# Fitting a helical minibinder to a polyketide cyclase

The surface covered by this minibinder, on a polyketide cyclase from Ectothiorhodospiraceae, has a mixed character. Helices and loops present phenylalanines, leucines and other hydrophobic side chains, while charged and polar groups lie alongside them. The 64-residue binder addresses this surface with two helices.

Target sequence: MVKTSATAMIRRPTPVVFSFVVDDFVHNYPRWSPEVKSLKPLSEGPLVKGWRGRQMRVDQGRRTTTDFEVVALEPHEHIGFQGVKDPYYIDFWFTAEGDGITRLTFRFELGQLGLAFRPFEKLITHAVQTGVDRVARNLKQLVESETPDPARAPSGEQ

Starting binder sequence: SGGESMLELRKTVRTALRNLLAELRASPGNSPEKQEMIAATKAAIRLINKLIAEEEERQRRINQ

A script chose the changes, and each variant was built on and compared with the best design up to that point, called the template. All structures and effects on binding were computed, not measured.

## E8→A + A40→Y

E8→A + A40→Y outperformed the starting design in silico by a wide margin and became the template. On binder helix 1, E8 had rested against target T66 and D86, which alanine only grazed. On helix 2, A40 had scarcely reached target F120 and L123, whereas tyrosine settled against both and hydrogen-bonded to the backbone of target P119.

The alanine removed a negative charge beside an aspartate, and the tyrosine brought a ring to a hydrophobic patch. Either could have helped, and their shares could not be separated.

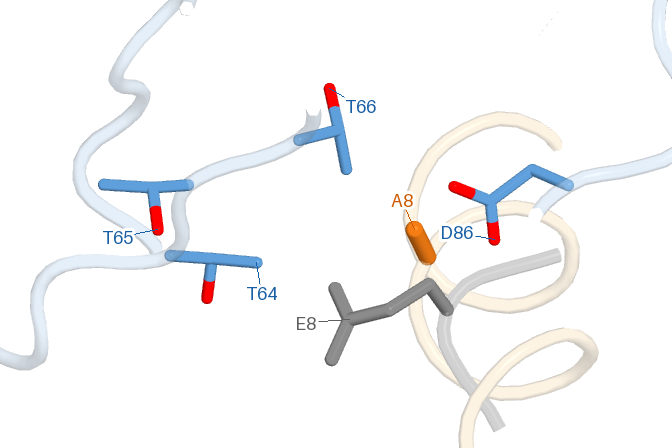
E8→A beside target T64, T65, T66 and D86, with the old side chain in gray, the new one in orange and target residues in blue. Dashes in these pictures mark polar contacts in a single prediction; the discussion ignores those that don't recur across predictions.

## L47→E

L47→E was predicted to be deleterious, so the template kept its leucine. From helix 2, L47 had lain against target A116, F117 and F120, while glutamate retained only F120. The likely cost was twofold: lost hydrophobic contact, and a carboxylate placed among side chains that cannot balance its charge.

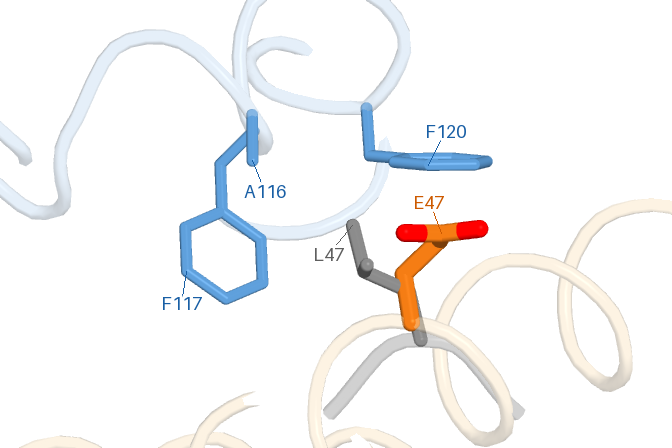
L47→E with target A116, F117 and F120.

## S5→Q + R14→N + A44→M

S5→Q + R14→N + A44→M heavily underperformed in silico and was dropped. On helix 1, position 5 lost its hydrogen bond to the backbone of target K85, and position 14 lost its salt bridge to target D59. On helix 2, M44 reached target L123 in addition to F120.

Contacts also shifted along helix 1, where L17 parted from target I124. The lost polar bonds may have mattered, or the long methionine may have nudged the binder out of its seat.

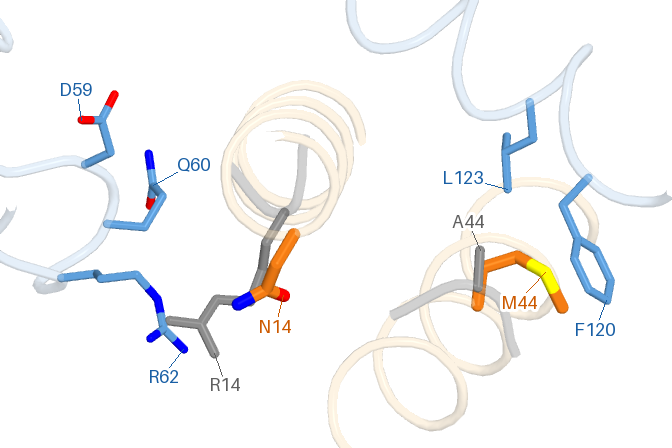
A44→M and R14→N with target D59, Q60, R62, F120 and L123.

## A44→I + L47→M

The helix 2 pair A44→I + L47→M was predicted to be strongly deleterious and was not kept. In the template, both positions touched target F120, and L47 also met target A116 and F117. The variant could not be placed reliably on the target, leaving no new contacts to interpret. Crowding by the branched isoleucine is one possible cause.

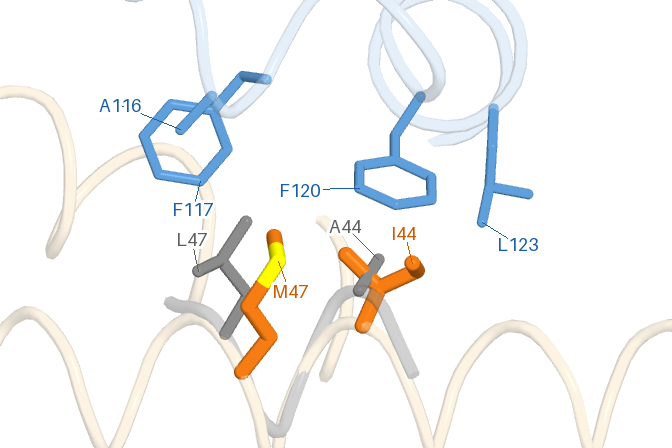
L47→M and A44→I with target A116, F117, F120 and L123.

## Y40→L + A43→V

With Y40→L + A43→V on helix 2, the design underperformed in silico, and the template stood. Leucine still covered target F120 and L123 but had no hydroxyl to offer the backbone of P119. Valine met target F120 as alanine had. Elsewhere, binder L17 lost target I124 and binder L47 lost target A116. This fits a useful role for the tyrosine, although the bulkier valine may share the blame.

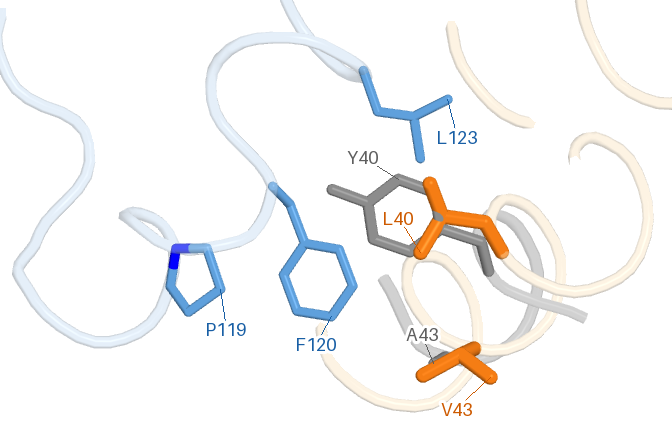
Y40→L and A43→V with target P119, F120 and L123.

## A44→T + L51→Y

A44→T + L51→Y was predicted to be deleterious and was set aside. Both helix 2 residues extended their reach: T44 added target L123 and I124, and Y51 added target A116 to F117. Binder T15 gained a hydrogen bond to target D59, though binder A43 left target F120. The broader contact may have been outweighed by the cost of bringing hydroxyl groups against a hydrophobic surface.

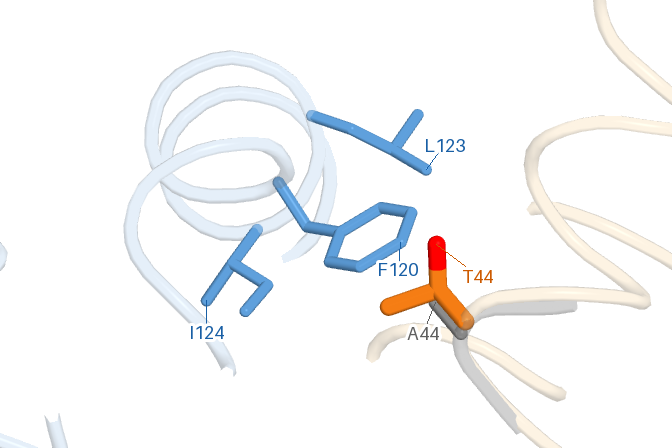
A44→T with target F120, L123 and I124.

## L17→Q + A44→M

L17→Q + A44→M underperformed the template by a large margin in silico and was discarded. L17 on helix 1 had nestled against target L123 and I124, and A44 on helix 2 against target F120. No dependable binding arrangement emerged for the variant. Plausibly, a polar amide and a longer side chain together spoiled the fit to this target helix.

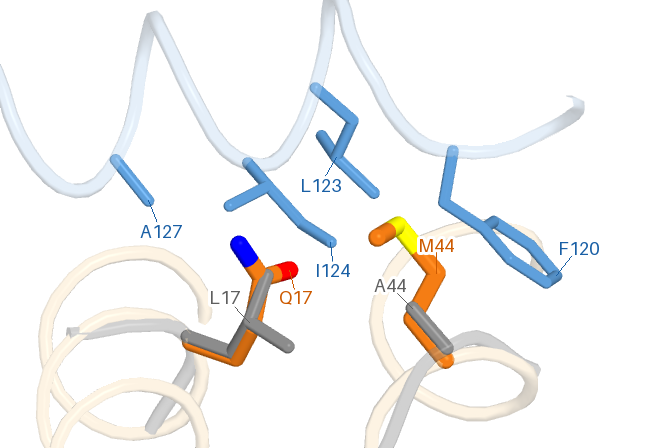
L17→Q and A44→M, with the variant laid onto the earlier design's pose, beside target F120, L123, I124 and A127.

## I48→A

I48→A was predicted to be beneficial and joined the template. The smaller helix 2 residue still touched target F117. Meanwhile, binder A8, R10 and T12 gained contact with target D86, F117 and L110, respectively. Binder M6 and V13 left target L113, and the salt bridge from binder R14 to target D59 disappeared.

Trimming the isoleucine may have let the binder settle more comfortably around F117. A single change on one helix had rearranged the modelled contacts of the other.

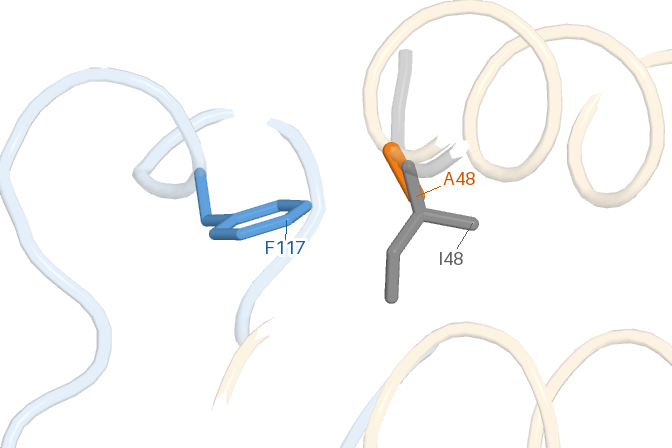
I48→A with target F117.

## L17→F

On its own, L17→F was predicted to be strongly deleterious, and leucine stayed. Phenylalanine met the same target residues, L123 and I124. Along helix 1, however, T12 lost target L110 and R14 moved away from target R62, while N19 gained a hydrogen bond to target D59. These contacts do not readily explain so large a drop. The rigid ring may simply have been the wrong shape for a space that suited leucine.

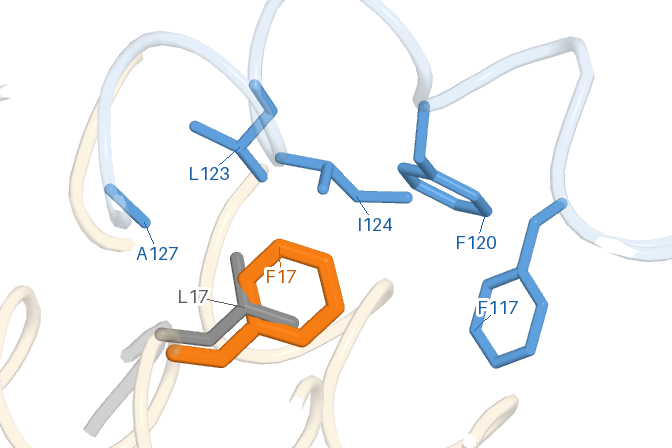
L17→F with target F117, F120, L123, I124 and A127.

## S5→E + L9→K

The prediction for S5→E + L9→K was neutral, leaving the template unchanged. Position 5, near the start of helix 1, remained at the fringe of the interface. K9 kept leucine's contacts with target P87 and L110 but exchanged L113 for Q112, hydrogen-bonding to its backbone. Lysine's long hydrocarbon stem can stand in for part of a leucine, which may explain the tolerance.

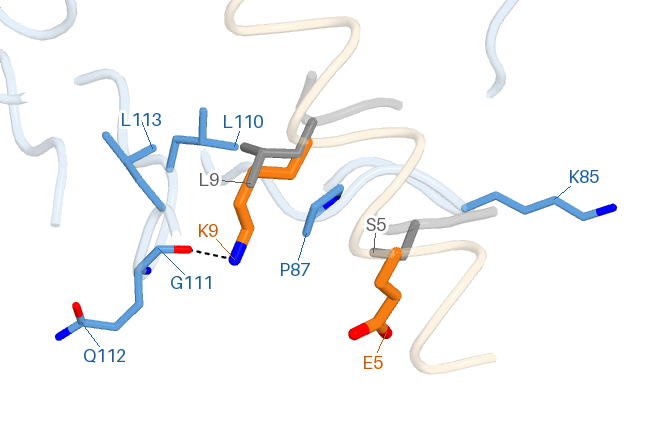
L9→K and S5→E with target K85, P87, L110, G111, Q112 and L113.

## R14→E + E23→Q

R14→E + E23→Q performed about as well as the template in silico and was not adopted. On helix 1, R14 had sat near the like charge of target R62, and glutamate turned that pairing into a salt bridge. Position 23 traded its salt bridge with target R134 for a hydrogen bond to target T130, and binder K11 came close to R62. Gains and losses may have cancelled, or these charge pairs may have counted for little.

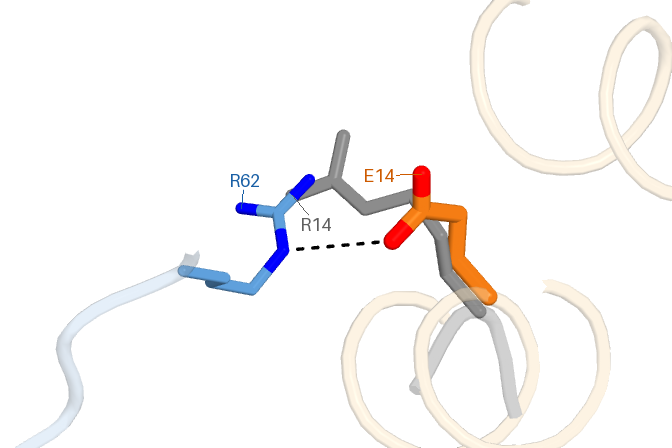
R14→E with target R62.

## A16→G + E23→R + A48→D

A16→G + E23→R + A48→D severely underperformed in silico and went no further. The binder took up a different position on the target. Its residue 16 left target A127 and V128, residue 23 moved from target R134 to P87, L110 and the backbone of G111, and residue 48 lost target F117 without finding a lasting partner.

Each change carried a plausible liability. Glycine destabilizes helices, arginine would repel R134 in the original arrangement, and aspartate is a poor neighbor for a phenylalanine ring.

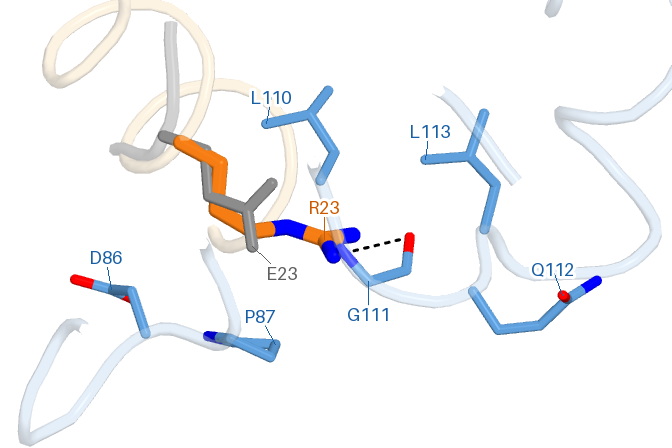
E23→R, with the old binder laid onto the new pose, beside target D86, P87, L110, G111, Q112 and L113.

## S5→L + T12→I + E23→D

S5→L + T12→I + E23→D outperformed the template in silico, and all three helix 1 changes were carried forward. Their partners stayed the same: L5 brushed target K85 and P87, I12 lay against target L110, and D23 preserved the salt bridge to target R134. Binder R14 eased off target R62.

The contacts offer no clear cause. Isoleucine is a more natural match for a leucine than polar threonine is, but that change was never tested alone.

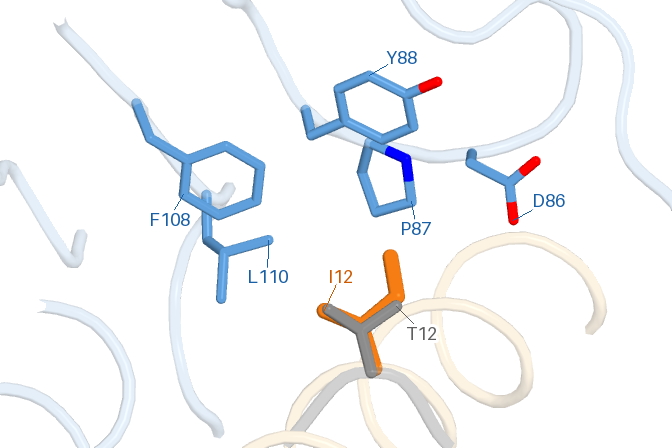
T12→I with target D86, P87, Y88, F108 and L110.

## V13→E + A16→L + L47→I

The combination V13→E + A16→L + L47→I was predicted to be highly deleterious and was rejected. On helix 1, V13 had touched target F117 and I124, and glutamate put a charge against these and L113. L16 kept target V128 but lost A127, while I47 on helix 2 retained target F117 and F120. Charge in a hydrophobic setting is an obvious suspect, with crowding at position 16 another.

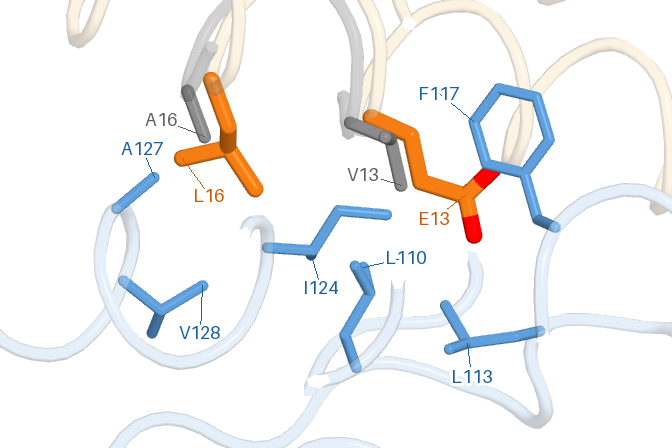
V13→E and A16→L with target L110, L113, F117, I124, A127 and V128.

## M37→Q

M37→Q was predicted to be neutral, and the template kept methionine. Both side chains only skimmed target L123 from helix 2, so there was probably little hydrophobic contact for the polar glutamine to lose.

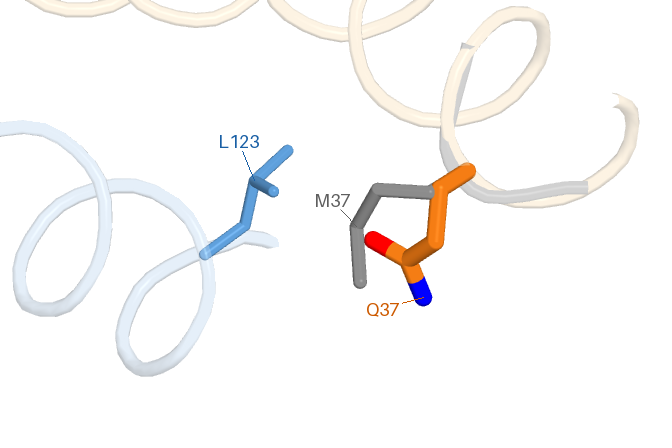
M37→Q with target L123.

## A22→N

A22→N made essentially no difference in silico and was not retained. Like alanine, the asparagine on helix 1 hardly reached target Q60. Binder R18 lost a hydrogen bond to the Q60 backbone, while binder L5 and R14 picked up target D86 and R62, respectively. This polar edge seemed able to absorb small rearrangements.

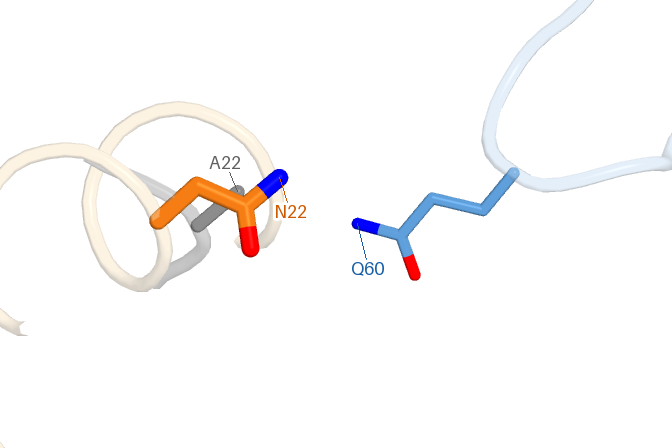
A22→N with target Q60.

## M37→Y

M37→Y came out level with the template in silico, so methionine remained. Tyrosine made fuller contact with target L123 than methionine had, without a predicted benefit. Together with the glutamine result, this suggests that binder position 37 contributed little to the interface.

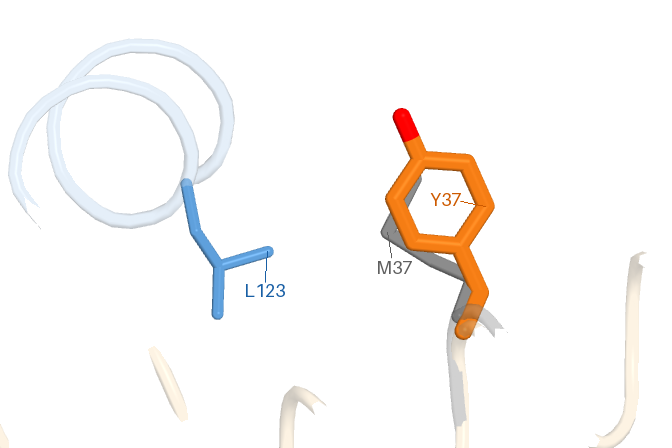
M37→Y with target L123.

## R10→L + L17→F + N19→R

R10→L + L17→F + N19→R, all on helix 1, was predicted to be strongly deleterious and was not kept. L10 still touched target F117, and F17 still met target L123 and I124. Position 19 gave up hydrogen bonds to target D59 and Q60 for a salt bridge with target E35, beside the like charge of target R134. Binder V13 lost target F117, and binder A16 lost target A127.

Since L17→F alone had been very costly on an earlier template, it may account for much of this result.

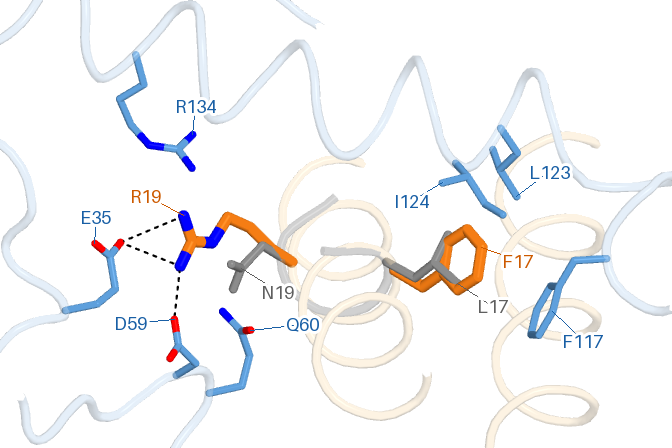
L17→F and N19→R with target E35, D59, Q60, F117, L123, I124 and R134.

## S5→L + E8→A + T12→I + E23→D + A40→Y + I48→A

The best design overall carried these six changes. It far outperformed the starting design in silico, and its interface was predicted with confidence.

Final binder sequence: SGGELMLALRKIVRTALRNLLADLRASPGNSPEKQEMIAYTKAAIRLANKLIAEEEERQRRINQ

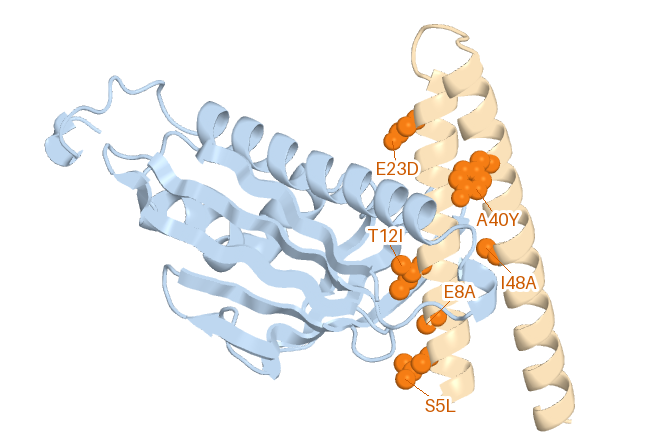
The whole final complex, with the target in pale blue, the binder in pale orange and side chains that differ from the start as orange spheres.

## What this target wants from a binder

The predictions favored closely fitted hydrophobic side chains against target F117, F120, L123 and I124. Binder V13, L17 and L20 on helix 1 and Y40, L47 and L51 on helix 2 covered this region. Leucine was preferred to phenylalanine at 17 and to glutamate at 47. Tyrosine at 40 combined a ring with a hydrogen bond to the target backbone, though it was only tested alongside other changes.

Small residues were favored between the large ones. Alanine beat isoleucine at binder position 48, and every variant replacing A16, A43 or A44 underperformed in silico, always with other changes present.

Around this core, the favored design placed binder L9 and I12 against target L110, uncharged A8 beside target D86, N19 within hydrogen-bonding reach of target D59 and Q60, and acidic D23 opposite target R134. Binder positions 22 and 37 tolerated the substitutions tried.

The predictions argued against charges on the binder's hydrophobic face, most directly at 47 and more tentatively at 13 and 48, and against added bulk at 17 and probably 44. An extra contact or salt bridge did not by itself signal stronger predicted binding.